User: What surface of the target does this binder cover? The target is a bacterial SCP orthologue domain-containing protein from Actinomycetes, possibly a single domain of it, and the design is a 94-residue minibinder.

Target: MARALDETRARAALAEFARAGTLARADLFLAARYALAELERLHPGRSVEVRLPPAGAVQVIAGPTHTRGTPPNVVECRPQVWLQLALGLRSWQDACASGDVQWSGTRADLSAYVPYLDKE

Starting binder: SLQVGLAAKAYVQEFLKFLKKSGEDPDKIFKAGAKKYKEKYEKSGKKDGLALEQYKFHMLAALQQKGAPKAEFIEFVKEYIYWLEDLIEKAKRN

Backbone model:
Amino acid sequence: MARALDETRARAALAEFARAGTLARADLFLAARYALAELERLHPGRSVEVRLPPAGAVQVIAGPTHTRGTPPNVVECRPQVWLQLALGLRSWQDACASGDVQWSGTRADLSAYVPYLDKE
Amino acid sequence: SLQVGLAAKAYVQEFLKFLKKSGEDPDKIFKAGAKKYKEKYEKSGKKDGLALEQYKFHMLAALQQKGAPKAEFIEFVKEYIYWLEDLIEKAKRN
Repeated sequence: MARALDETRARAALAEFARAGTLARADLFLAARYALAELERLHPGRSVEVRLPPAGAVQVIAGPTHTRGTPPNVVECRPQVWLQLALGLRSWQDACASGDVQWSGTRADLSAYVPYLDKE
Repeated sequence: SLQVGLAAKAYVQEFLKFLKKSGEDPDKIFKAGAKKYKEKYEKSGKKDGLALEQYKFHMLAALQQKGAPKAEFIEFVKEYIYWLEDLIEKAKRN
């Protein structure tokens, strides 16, 4: 599977998503992987895992790593939902209240980390 | 858990074989699977981790590939196998 990140195509897909609210599977997963790579670049670390099945996952944010025997710090949602959050099209609070974002662990409240992508 | 992840991967691999041979509408197949495994998970008192993972697989395909040709559902399933392999490998190292 093509897992290489094409930043030009990813940015074009993000602009289309911001305009249309939807993307075909390949562009959606590419944009989602780009959004995860940007989150990691902006907030490097291994304290929280963000999972967007089946597009990808990253570990981000400085702090202690998970210790066996405690709940891991995990955020999980659909790729489309993460793009909405990253672009500022939807609030963290609304996505959590609707059940579209599931998270666990004491450090998995990412409200301060979204949005972070330009709509352009 | 690792055991649940391995069982989920085996299920999805077998499902891919079934999907490739089936003449039925993939939208209906994935919706039926999502209903089946949601009910199984709920009947277990939300304790059947494999049923939860089977439900997630079917539900995500049904949502993300709605109305797509069968070939797109097949590509989604291949992506899902890759996703599960990645999760399994991470679980072995942690």

Model: It covers a nonpolar patch formed by the target's loop prolines P53 and P54, helix residue F29, and strand residues G56 and A57. Charged target residues surround it, including R3, R25, E49, R51, E76 and R78. The binder meets this surface with helices 3 and 4 and the loop between them. Every structure and outcome here is computed, and none is measured.

User: Should I expect Q65H with E75M to boost binding?

Model: No, expect a steep decline. The binder's loop residue Q65 rests against the target's R25, which E75 on helix 4 only grazes. The mutant has no reliable predicted pose, so its contacts are unknown and neither edit can be singled out. The starting sequence remains the working design.

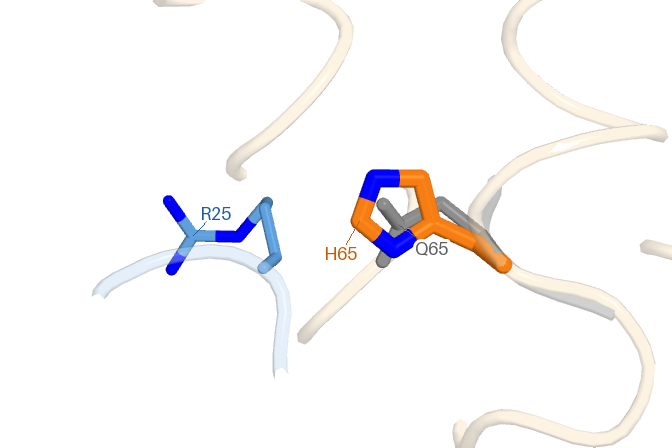
Q65H overlaid on the earlier pose near target R25, with the old side chain gray, the new one orange and the target blue. The close-ups each come from a single predicted structure, whose polar contacts are dashed; the text goes by what most predictions agree on, which may be fewer bonds.

User: Would E75R with F76W be a step backward for this binder?

Model: Yes, predicted binding worsens greatly. F76 on helix 4 lies against the target's F29 and P54. Tryptophan may crowd that spot, and arginine at 75 may repel the target's R25, but the mutant's placement is too uncertain to tell.

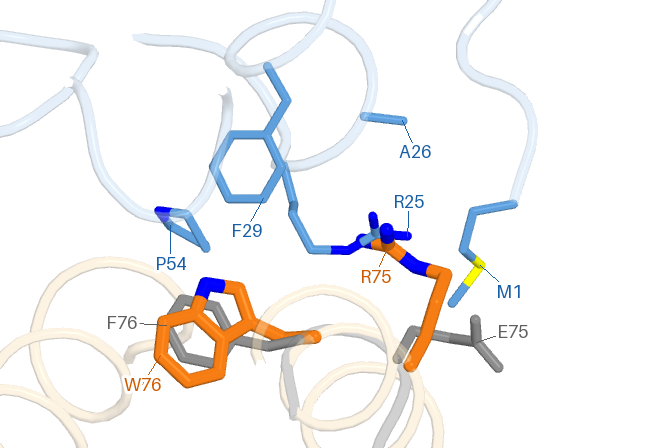
F76W and E75R overlaid on the earlier pose, near target R25, F29 and P54.

User: What's the likely effect of W83Y?

Model: A predicted gain in binding, and the working design takes it up. On helix 4, tyrosine keeps tryptophan's contacts with the target's R51, P53, P54 and G56, but gives up A57. The binder shifts, gaining hydrogen bonds from Q64 and Q65 to target R25 while losing salt bridges from E79 to target R25 and from K90 to target E49. The smaller ring may let the whole interface settle better.

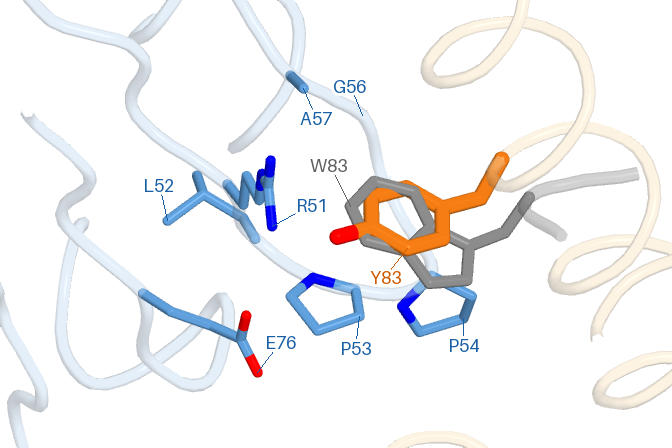
W83Y beside target R51, P53, P54, G56 and A57.

User: Is the Q65E and Y83I mutant worth pursuing for binding?

Model: No, it is predicted to bind far worse. It replaces both the glutamine hydrogen-bonded to target R25 and the ring covering the target's prolines. No dependable pose emerges, though a branched isoleucine plausibly covers that loop poorly.

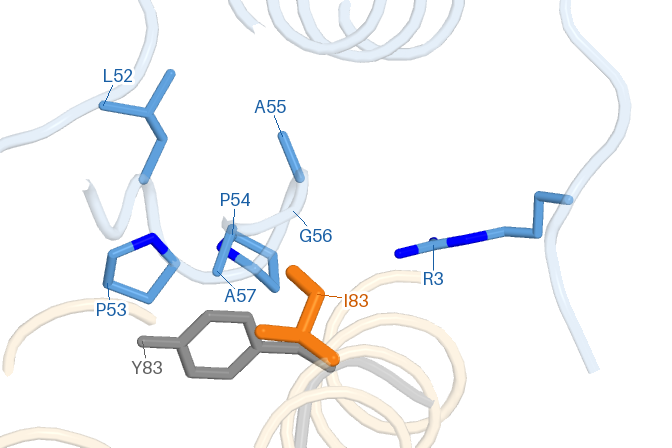
Y83I overlaid on the earlier pose, near target P53, P54 and G56.

User: Are E79Q and L87K tolerated without loss of affinity?

Model: No, much of the predicted affinity is lost. On helix 4, E79 pairs with target R3 and touches target F29 and P54, while L87 leans on target R51. The mutant cannot be placed reliably, but removing a negative charge and adding a positive one beside arginines may be unfavorable.

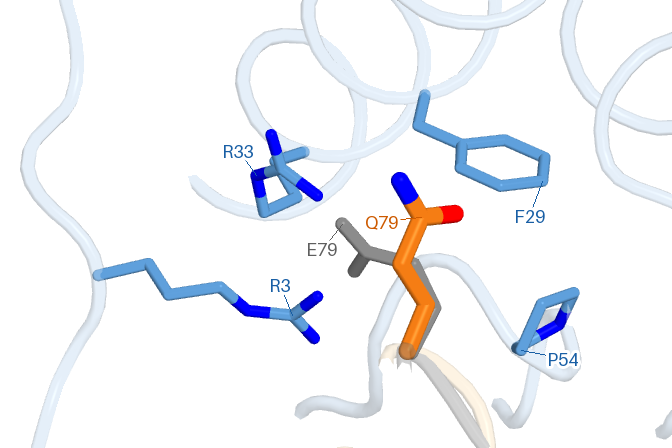
E79Q overlaid on the earlier pose, near target R3, F29, R33 and P54.

User: Does the F76H and Y83H mutant retain less affinity than the working design?

Model: Yes, it is expected to retain far less. The binder's F76 and Y83 both touch target P54. Where the histidines would sit is unclear, but smaller, more polar rings probably suit this nonpolar patch less well.

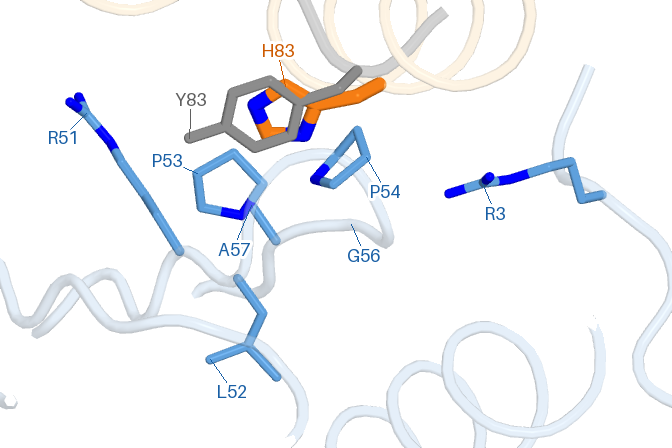
Y83H beside target R51, P53, P54 and G56.

User: Should I expect a boost from Y83I with N94E?

Model: No, expect a large drop. The binder's terminal N94 hydrogen-bonds to target R46, and the mutant offers no trustworthy pose for comparison. Both mutants containing Y83I fare badly, which casts suspicion on losing the ring without isolating that edit.

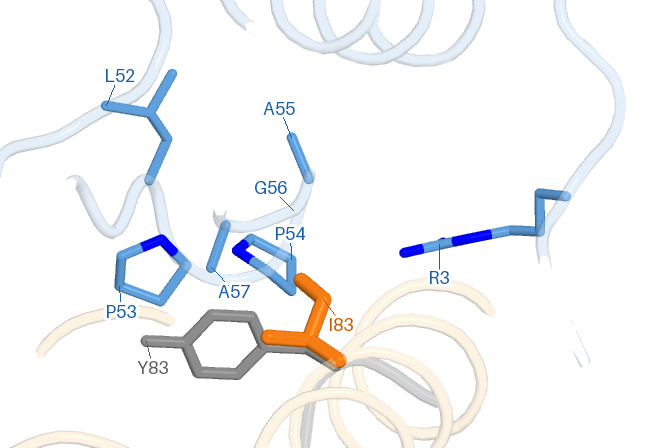
Y83I overlaid on the earlier pose, along target residues L52 to A57.

User: Would Y82I with L87Y set the binder back?

Model: Yes, modelled binding worsens sharply. On helix 4, Y82 lies against target R3 and L87 against target R51. Tyrosine might be too bulky at 87, but with no credible pose, the contacts cannot settle the cause.

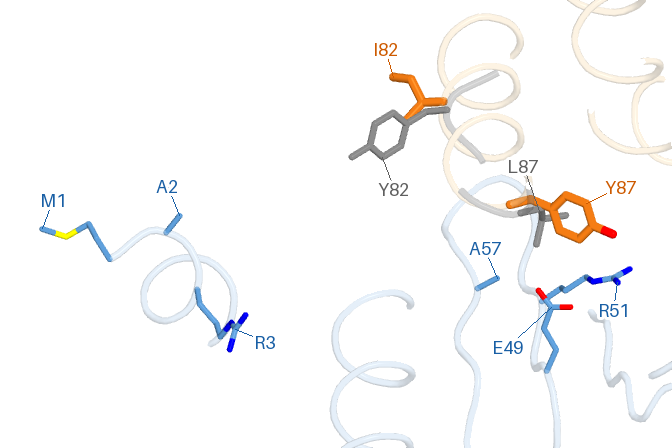
L87Y and Y82I beside target R3, E49 and R51.

User: What are L60W and K90W likely to do?

Model: No real change in binding is expected, so neither is kept. On helix 3, W60 preserves leucine's contacts with target P53 and R78, reaches further and hydrogen-bonds to target E76. On helix 4, W90 still touches target V58 and Q59 but loses lysine's hydrogen bond to the backbone of target A57. Gains and losses may cancel.

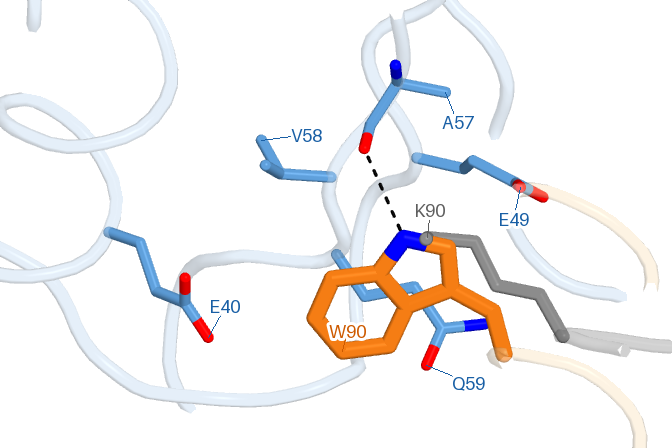
K90W beside target E49, A57, V58 and Q59.

User: Is Y80W with Y83L worth pursuing?

Model: No, its computed binding is far weaker. W80 on helix 4 touches the target's two prolines just as tyrosine does. L83 keeps the prolines too but no longer reaches target R51, and binder K56 stops packing against target E76. This again suggests that a ring matters at 83, though W80 may share the blame.

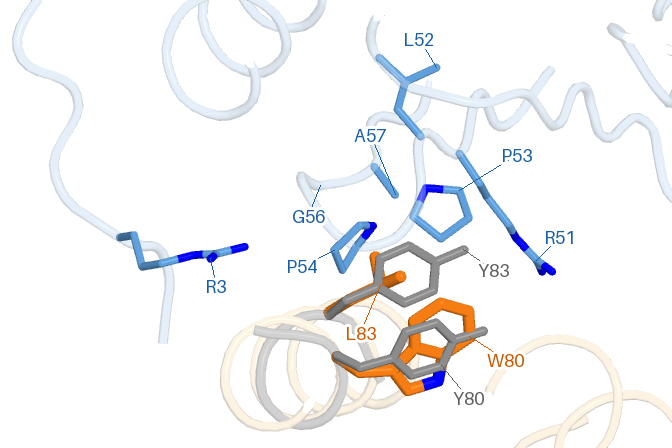
Y83L and Y80W beside target R51, P53 and P54.

User: Can the binder take L60Y and E79L without losing affinity?

Model: Yes, and predicted affinity even improves, so both enter the working design. Y60 holds on to target P53 and R78 and adds a hydrogen bond to target E76. L79 gives up the salt bridge to target R3 but stays against target F29 and P54, nonpolar neighbors that plausibly prefer leucine to glutamate. This mutant does not separate the two contributions.

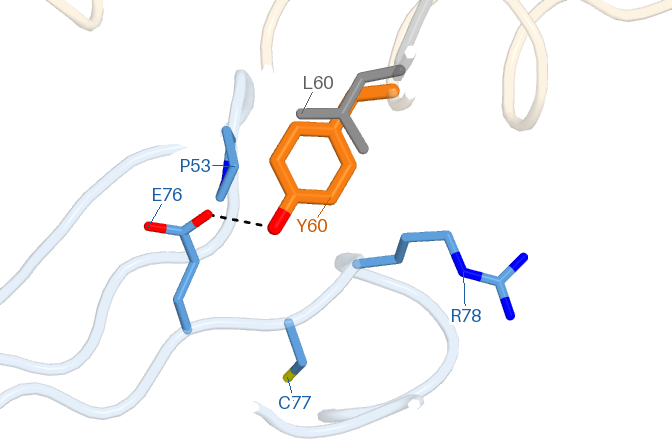
L60Y beside target P53, E76 and R78.

User: Does the G5F and K90L mutant retain less affinity than the working design?

Model: No, it is predicted to hold more, and both edits carry forward. K90 touches target A57 and V58, whereas L90 also reaches target E49 and Q59, with a backbone hydrogen bond to the latter. On helix 1, F5 just brushes target R51, where glycine has no steady contact. A snugger fit along the target's strands may explain the gain, though F5 could contribute.

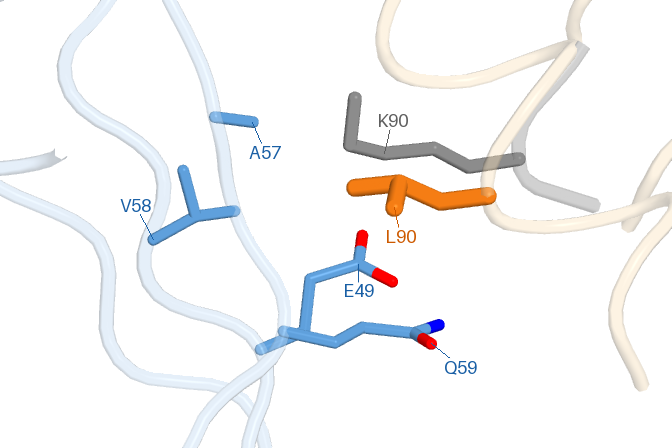
K90L beside target E49, A57, V58 and Q59.

User: Should I expect K56R to strengthen binding?

Model: No, expect a decline. K56 on helix 3 lies against target E76 and forms a salt bridge with it. Arginine loses both interactions while staying near the target's positive R51. Since the charge is unchanged, lysine's shape appears to matter.

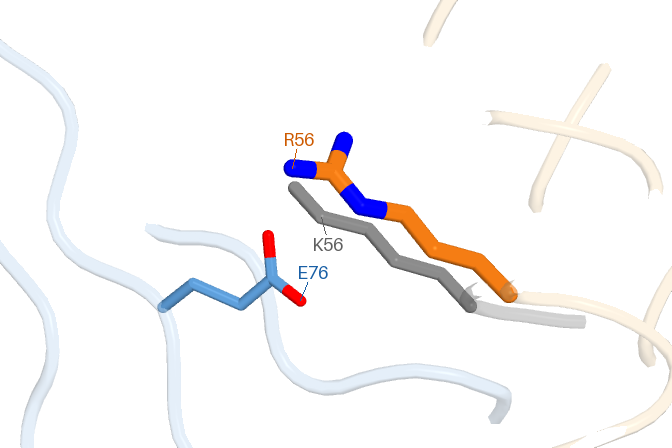
K56R beside target E76.

User: Would Q65F with R93Q be a step backward?

Model: No, the prediction is more like standing still, and the working design stays. F65 settles against target R25 and F29, which glutamine now only skims. On helix 4, Q93 keeps a backbone hydrogen bond to target R46, shedding both arginine's packing and its charge repulsion there. These effects may offset each other.

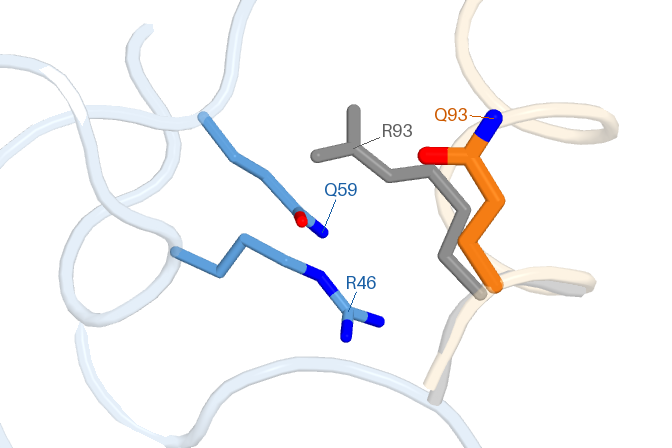
R93Q beside target R46 and Q59.

User: What's the likely effect of Q64L with Q65M?

Model: A gain in predicted binding, and both edits are kept. On helix 3, L64 trades glutamine's hydrogen bond to the backbone of target P53 for packing against target F29 and R78. M65 makes fuller contact with target R25 and F29, and binder D86 gains a salt bridge to target R33. Better burial of the target's F29 is a plausible reason.

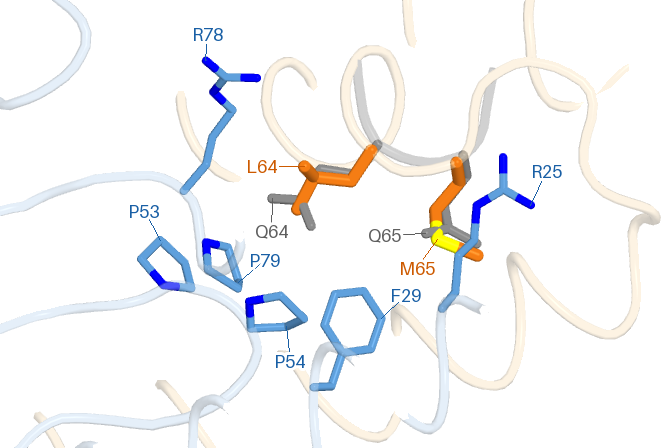
Q64L and Q65M beside target R25, F29, P53 and R78.

User: Is the Y60N and Y82E mutant worth pursuing?

Model: Not for binding, which is predicted to be about unchanged, so it is set aside. N60 touches target P53 but loses tyrosine's packing and hydrogen bond with target E76. E82 rests on target R3 as tyrosine does, with no salt bridge despite its charge.

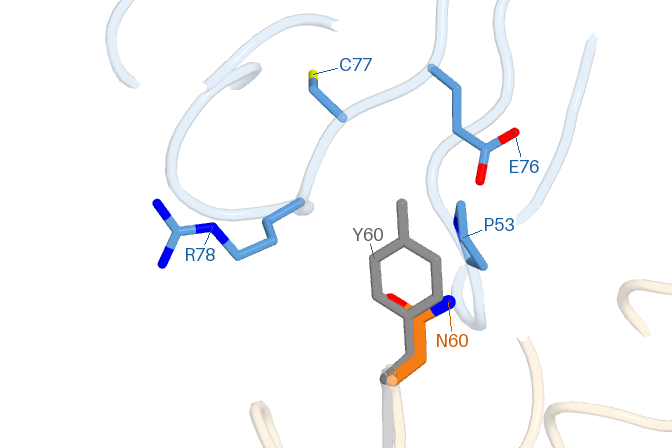
Y60N beside target P53, E76 and R78.

User: Are Q54K and Y60L tolerated without loss of affinity?

Model: Yes, with computed affinity about the same, though neither is adopted. Position 54 on the binder's helix 3 makes no lasting target contact either way. L60 keeps target P53 and lets go of target E76, again suggesting that tyrosine's hydrogen bond adds little here.

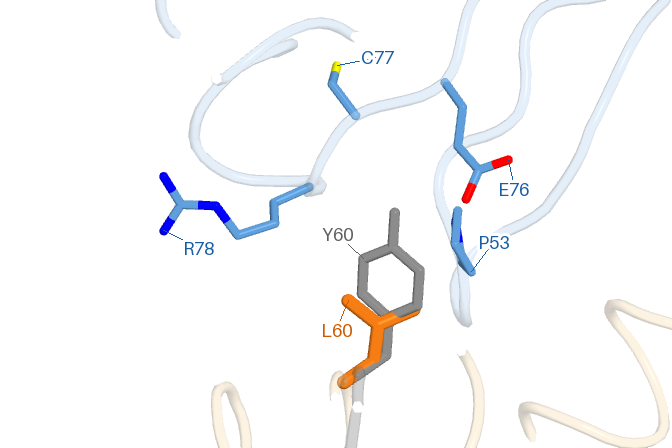
Y60L beside target P53, E76 and R78.

User: Does the M65W and L90H mutant hold less affinity than the working design?

Model: Yes, it is modelled to hold less. Both positions keep their partners, with W65 adding target P54 and H90 a hydrogen bond to target E49. However, the binder's Y60, L63 and L64 lose packing against the target's E76, R78 and F29, respectively. The larger side chains may gain local contacts at the expense of helix 3.

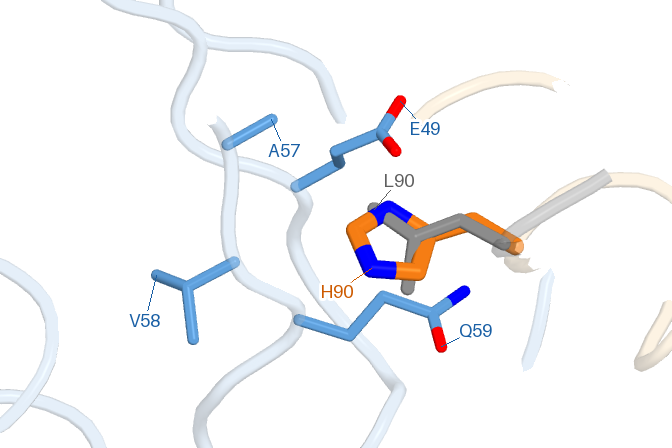
L90H beside target E49, A57, V58 and Q59.

User: Should I expect Y82Q with N94Q to boost binding?

Model: No, expect no real change, and the working design stands. Q82 stays against target R3 and adds a hydrogen bond, while binder D86 loses its salt bridge to target R33. At the binder's tip, position 94 has only glancing contacts before and after.

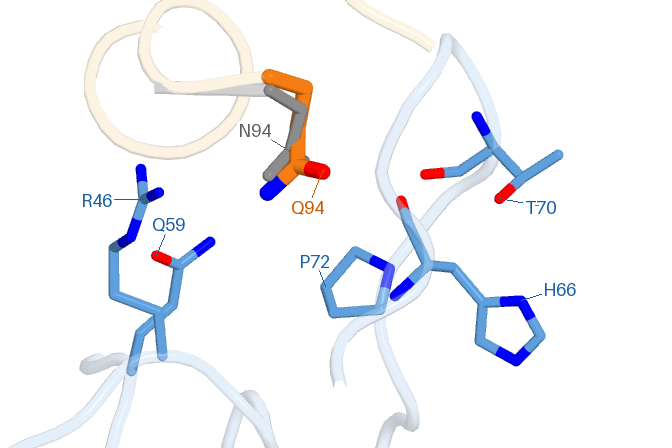
N94Q beside target R46, Q59 and H66.

User: Which design comes out best overall?

Model: The one carrying G5F, L60Y, Q64L, Q65M, E79L, W83Y and K90L. It is predicted to bind far better than the start, and its interface is modelled with confidence.

Final binder: SLQVFLAAKAYVQEFLKFLKKSGEDPDKIFKAGAKKYKEKYEKSGKKDGLALEQYKFHMYAALLMKGAPKAEFIEFVKLYIYYLEDLIELAKRN

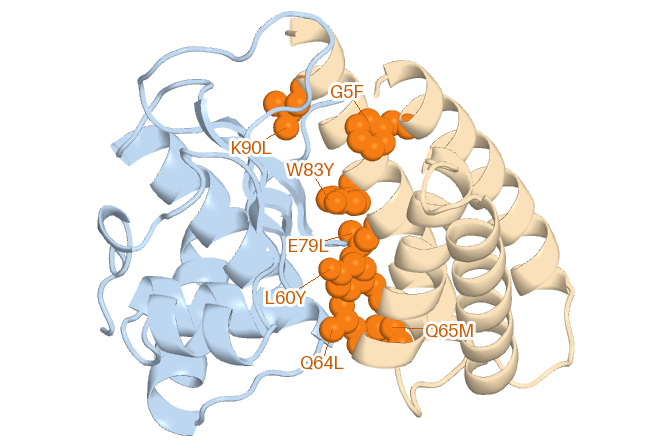
The whole final complex, with the target pale blue, the binder pale orange and side chains that differ from the start as orange spheres.

User: What does this target want from a binder?

Model: The predictions favor a nonpolar core over the target's P53, P54 and F29. The binder supplies it through aromatic F76, Y80 and Y83, with tyrosine preferred to tryptophan at 83, and through hydrophobic L64, M65 and L79. Its L87 and L90 extend that packing along the target's strands.

At the rim, the favored design matches charges: binder K56 with target E76, binder E72 with target R25, and binder D86 with target R3 and R33. Binder positions 60 and 82 appear to accept varied side chains.

The predictions argue against arginine at binder position 56. On the less certain evidence of paired edits, they also disfavor isoleucine, leucine or histidine at 83, tryptophan or histidine at 76, lysine or tyrosine at 87, Q65H with E75M, and M65W with L90H. Extra contacts at one position seem to be of little use when the binder loses its fit elsewhere.